The target is a CENP-V/GFA domain-containing protein from Oleispira.

Target sequence: MTNKQALSCQCLCGQTQVAVANPPMLRFHCHCTICQDLYKQPFSDVTVMWAKDATLTQGEQVAYKRPGLLLKRGVCIQCEQPIFATMTLFPGVKLAFVPANRYDDQVRLPQVTAHIFYHRRQSDSDDGLLKVKGFMKSELAISWLIVKSAFTQLFMR

Starting minibinder sequence: NKEKFLKVFLLFFAFFMRLINLMKGEDEEEEEEEEEEDNEEIIELFEEIAEEFLELAKKNGADGELVEFFASAMEAARYALSLLS

All structures here, and all verdicts on whether a change helps, hurts or preserves binding, are computed rather than measured.

## L56E

The L56E mutant is predicted to bind better than the starting design. In the binder's second helix, L56 rests against target F151, whereas glutamate reaches both F151 and W144. Its methylene groups may lie along these rings while its charged tip stays in water. Contacts also shift elsewhere, so the gain may not be purely local. This mutant becomes the baseline, the design that subsequent changes build on.

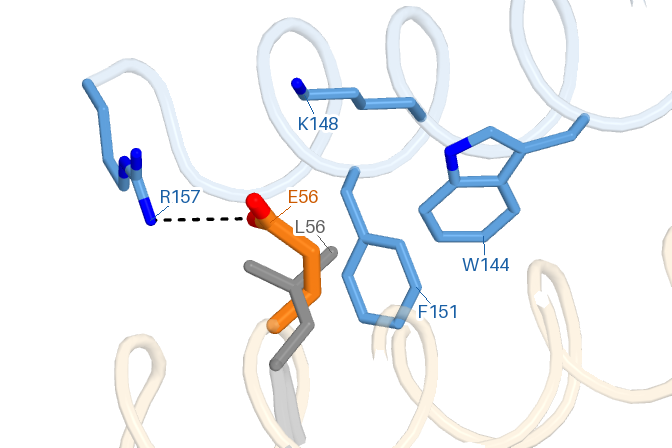
L56E beside target W144, K148, F151 and R157, with the old side chain gray, the new one orange and target residues blue. Only one of the repeated predictions is pictured each time, with dashes for its possible hydrogen bonds; a bond that most other predictions lack is treated as absent in the text.

## F5M

With F5M, modelled binding falls below the baseline. Near the start of the binder's first helix, F5 touches target F151 and F155, but methionine reaches only F155. A flexible chain may fit this aromatic patch less well than a ring, though that is only a tentative explanation. F5 stays.

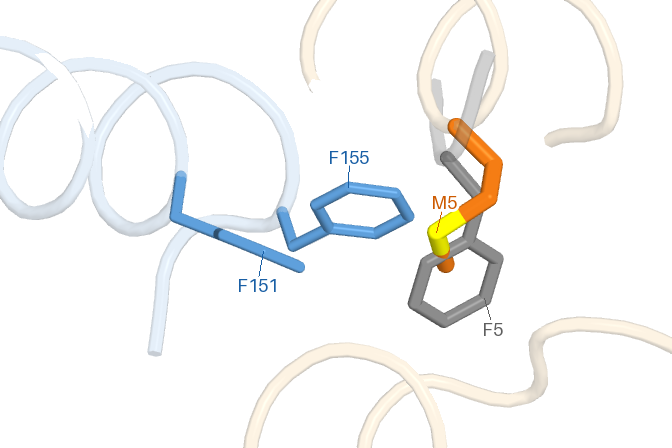
F5M with target F151 and F155.

## L10Y and L83A

Together, L10Y and L83A are expected to make binding neither stronger nor weaker. In the first helix, L10 only grazes target F90, while the larger tyrosine lies against F90 and V93. Position 83, in the third helix, has no lasting target contact as either residue. The added packing brings no evident benefit, and neither change is kept.

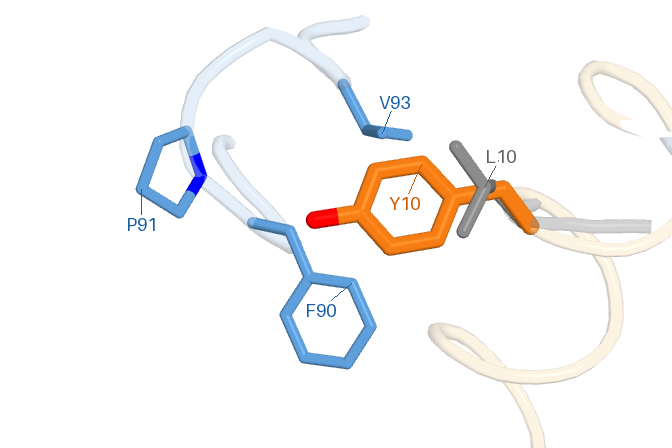
L10Y with target F90, P91 and V93.

## F12D and F53W

After F12D and F53W, predicted binding deteriorates sharply. In the baseline, binder F12 touches target V147, and binder F53 sits against W144, V147 and F151. The mutant cannot be placed reliably on the target, so its contacts are unknown. Aspartate may be costly to bury, and tryptophan may be too bulky, but the two effects cannot be separated. Both phenylalanines stay.

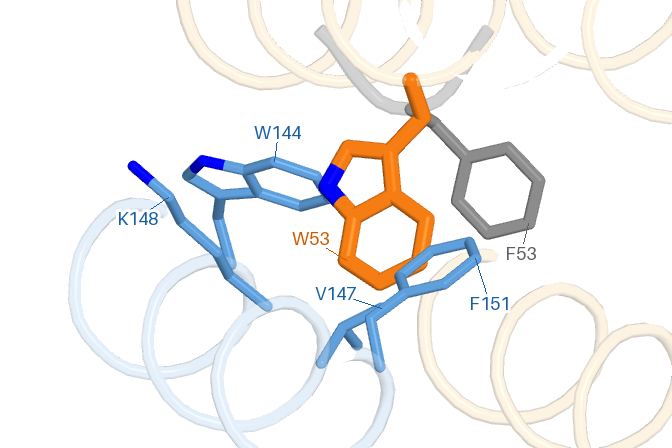
F53W, overlaid on the baseline pose, with target W144, V147, K148 and F151.

## E33Q

The E33Q mutant is computed to bind about as well as the baseline. In the binder's acidic loop, E33 makes a salt bridge and a backbone hydrogen bond with target R120. Neutral glutamine gives these up and touches F135 instead. Either the exchange is even or the exposed charge pair is worth little. The change is not kept.

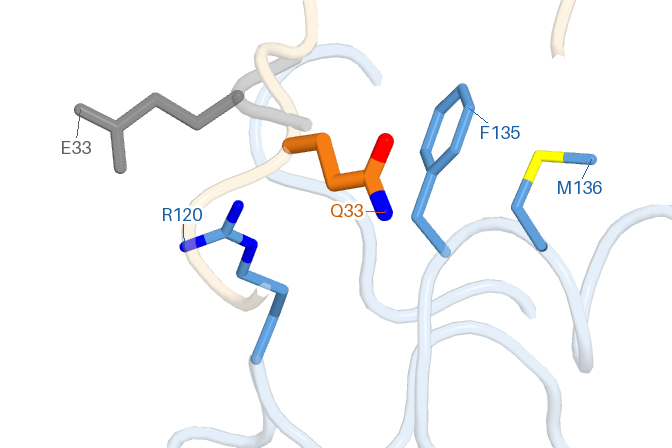
E33Q with target R120, F135 and M136.

## F5L and E32M

With F5L and E32M, modelled binding moves neither up nor down. Binder L5 keeps target F155 but loses F151. In the loop, E32 touches target C32, I34 and F135 and hydrogen-bonds to T33, while methionine retains only F135. Leucine gives up the same F151 contact as methionine in F5M, so that loss alone probably does not explain the earlier drop, unless E32M compensates here. The baseline stands.

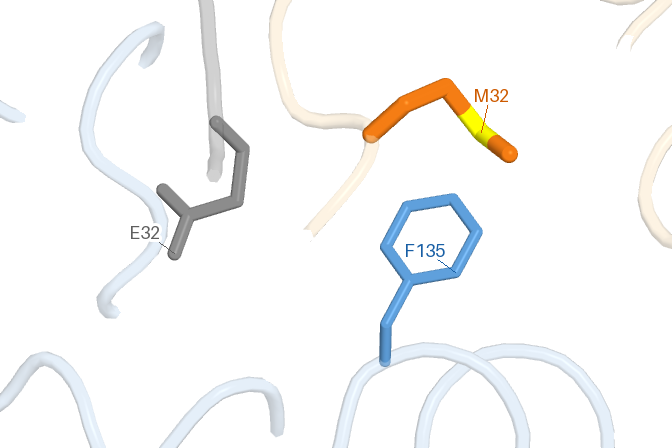
E32M near target F135, with the old binder overlaid on the new pose.

## L45R and F53L

The predicted effect of L45R and F53L is much weaker binding. Both lie in the second helix. Arginine at 45 keeps target L140 but loses K137, whose positive charge may repel it. Leucine at 53 keeps target W144 and V147 but no longer reaches F151. Either change, or both, could be responsible, and neither is carried forward.

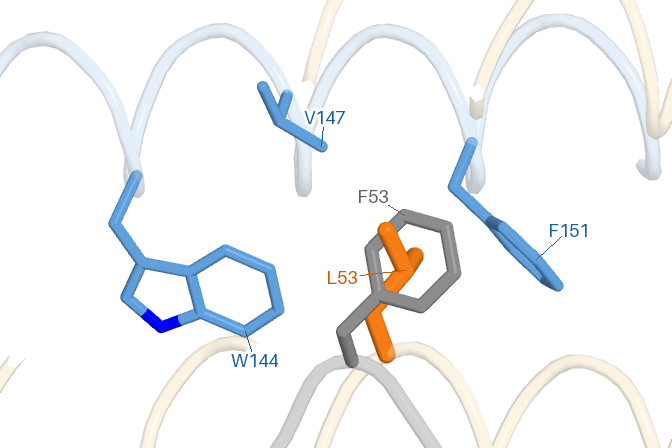
F53L with target W144, V147 and F151.

## E35Q

After E35Q, predicted binding is essentially unchanged. Loop residue E35 only brushes target F135, while glutamine settles against F135 and M136. Meanwhile, binder L19 and M23 lose touch with M136, so contacts seem to be redistributed without net gain. E35 stays.

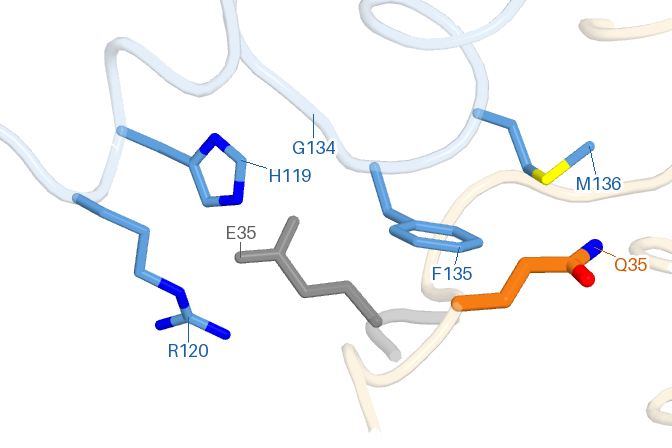
E35Q with target H119, R120, G134, F135 and M136.

## F15L and L19F

The mutant with F15L and L19F is predicted to bind better than the baseline. These positions are a turn apart on the first helix. Leucine at 15 keeps target L89, S143 and I146 but gives up L95 and V147. At 19, where leucine touches only target M136, phenylalanine also reaches E139 and L140. Binder L10 regains contact with target F90 and V93, and binder L11 picks up W50.

Moving the bulk along the helix may seat it better on this largely hydrophobic surface, although neither change can be credited alone. Both join L56E in the new baseline.

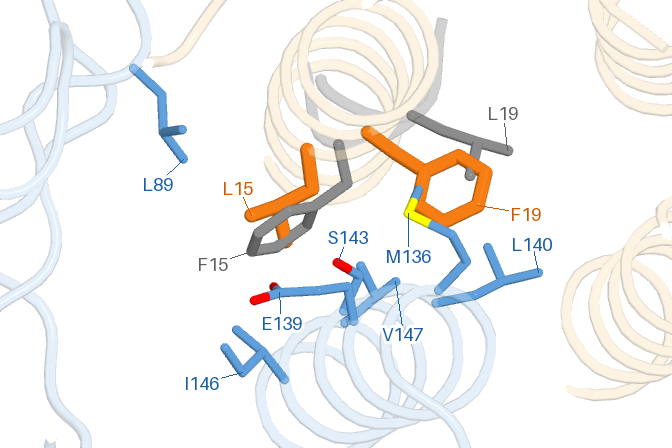
F15L and L19F with target L89, M136, E139, L140, S143, I146 and V147.

## L15Y

With L15Y, modelled binding drops steeply. Tyrosine keeps the leucine's partners and adds target M87 and L95, but binder L10 loses F90 and V93, and binder L11 loses L95. Phenylalanine fits here in earlier designs, so a ring alone is unlikely to be the problem. The hydroxyl may be buried without a partner, or the extra bulk may crowd the interface now that F19 is present. L15 stays.

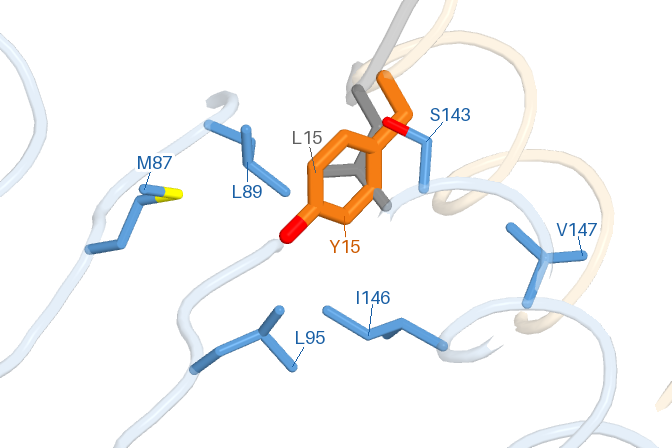
L15Y with target M87, L89, L95, S143, I146 and V147.

## L11K

L11K is expected to make binding far weaker. On the first helix, L11 nestles among target W50, L95 and V147, and the lysine mutant yields no trustworthy bound arrangement. A charged amine would have to shed its water among these nonpolar side chains, which plausibly explains the loss. L11 is retained.

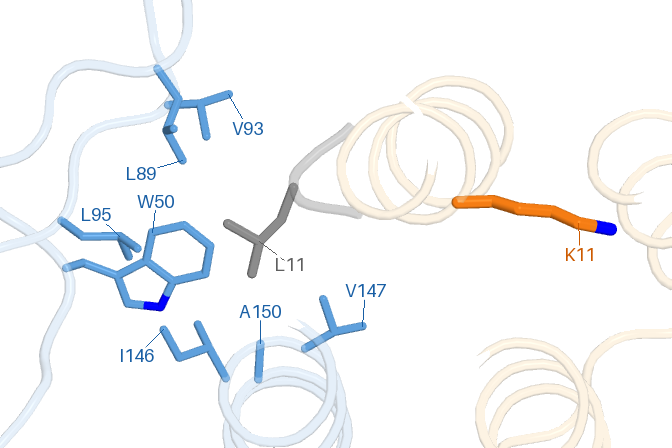
L11K, overlaid on the baseline pose, with target W50, L89, V93, L95, I146, V147 and A150.

## S72K

After S72K, predicted binding holds steady. This third-helix position makes no consistent target contact as serine or lysine, which likely explains why it tolerates a charge. The change is not adopted.

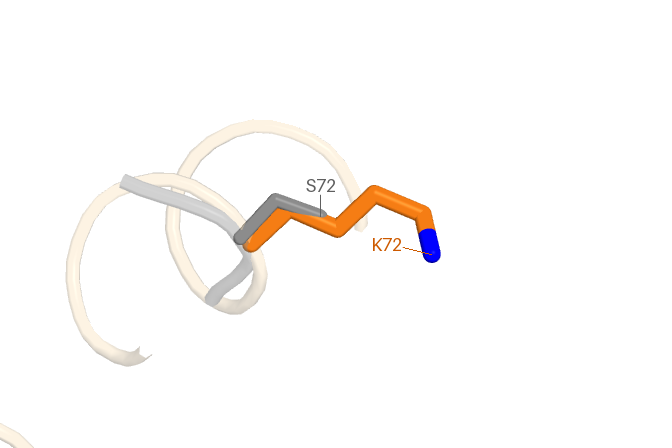
S72K, with no target residue close enough to be drawn.

## E37I and F53V

The mutant with E37I and F53V is computed to bind far worse. Loop residue E37 lies along target G134 to M136 and hydrogen-bonds to the backbone of F135, M136 and K137. Isoleucine's side chain cannot form such bonds and touches only M136, while binder E32 also loses its hydrogen bonds to target T33.

Valine at 53 still touches target W144, V147 and F151, though it is smaller and less suited to a helix. The lost hydrogen bonds are a plausible cause, but F53V may contribute too. Neither change is kept.

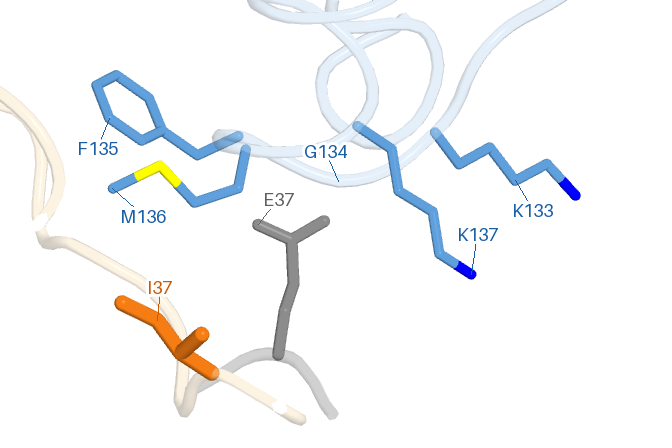
E37I with target K133, G134, F135, M136 and K137.

## E33P and F46Y

With E33P and F46Y, modelled binding stays level. Proline in the loop trades a backbone hydrogen bond with target R120 for contact with F135, much as glutamine does. In the second helix, F46 leans on target L140, which tyrosine scarcely reaches. Neither lost contact appears essential, and the baseline remains.

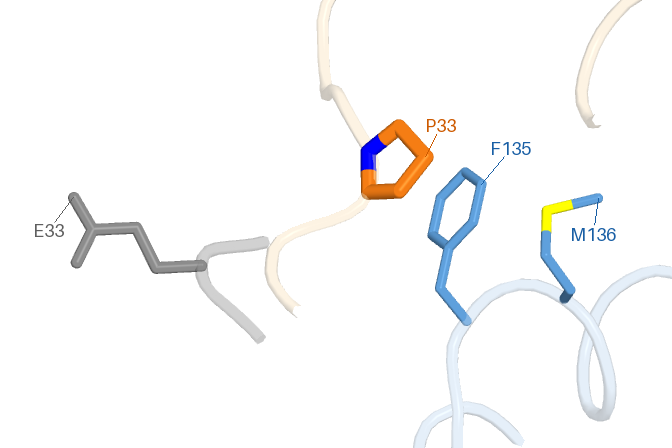
E33P near target F135 and M136, with the old binder overlaid on the new pose.

## M17Q

M17Q is expected to leave binding neither stronger nor weaker. Although position 17 is on the first helix, neither residue keeps contact with the target in this pose, so a polar side chain seems to cost little. M17 stays.

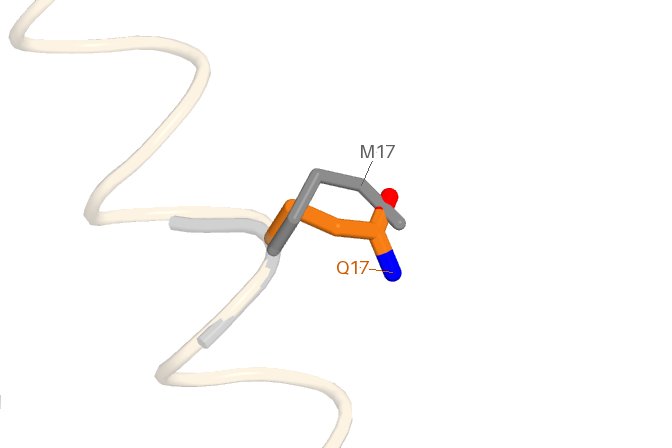
M17Q, with no target residue close enough to be drawn.

## K7A and E52G

After K7A and E52G, predicted binding remains about the same. First-helix K7 lies against target W50 and L154, whereas alanine only skims L154. Glycine in the second helix loses E52's hydrogen bond and most of its packing with target W144. These contacts may matter little, or new ones between binder D27 and target L69 and L70 may compensate. Neither change is kept.

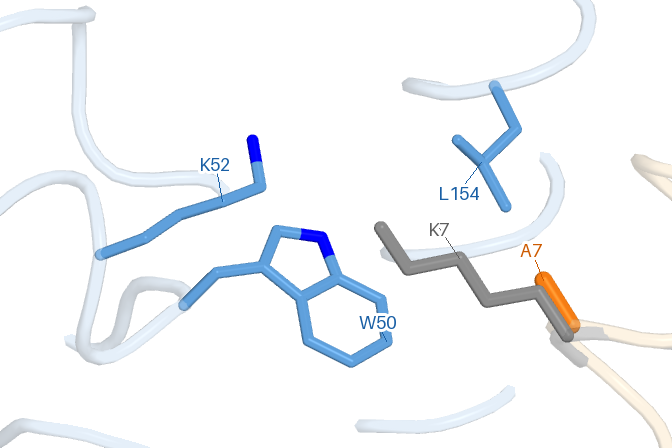
K7A with target W50, K52 and L154.

## E28P

The E28P mutant is predicted to bind about as well as the baseline. Loop residue E28 makes a backbone hydrogen bond with target R66, while proline has no persistent contact. The bond appears dispensable, and the baseline is unchanged.

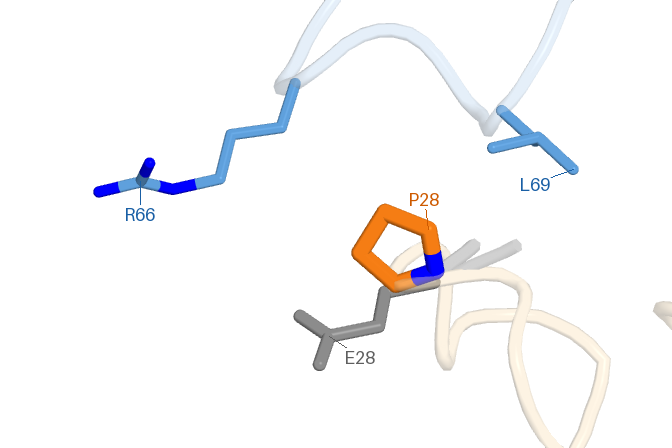
E28P with target R66 and L69.

## What the target wants

The best design carries F15L, L19F and L56E. It is predicted to bind better than the start, with a confidently modelled interface.

Final sequence: NKEKFLKVFLLFFALFMRFINLMKGEDEEEEEEEEEEDNEEIIELFEEIAEEFLEEAKKNGADGELVEFFASAMEAARYALSLLS

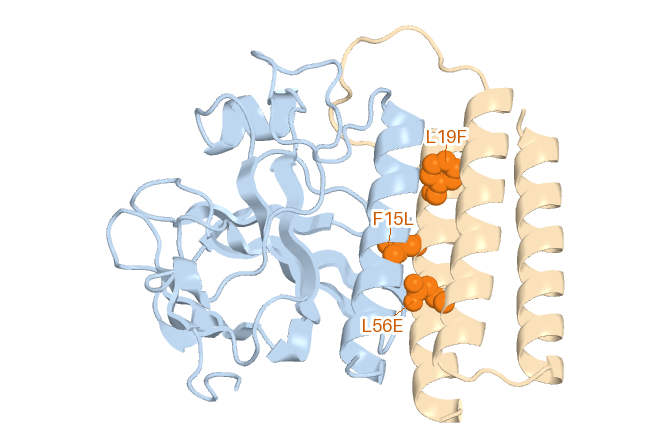
The final complex, with the target pale blue, the binder pale orange and side chains that differ from the start as orange spheres.

The predictions favor a hydrophobic face on the binder's first two helices. On the first, they favor leucine at 11 against target W50, L95 and V147, and leucine at 15 paired with phenylalanine at 19, which covers target M136 to L140. Phenylalanine is preferred to methionine at 5. On the second, F53 meets target W144, V147 and F151, with glutamate preferred to leucine at neighboring 56.

F12, L45, F53 and the backbone-binding E37 are safest left alone, though the evidence for each comes from paired changes. Loop positions 28, 33 and 35 appear permissive, as do 17, 72 and 83, away from the interface.

Above all, the predictions argue against putting charge into the hydrophobic patch at 11 or tyrosine at 15. Extra contacts help only when the side chain's size and polarity appear to suit the site.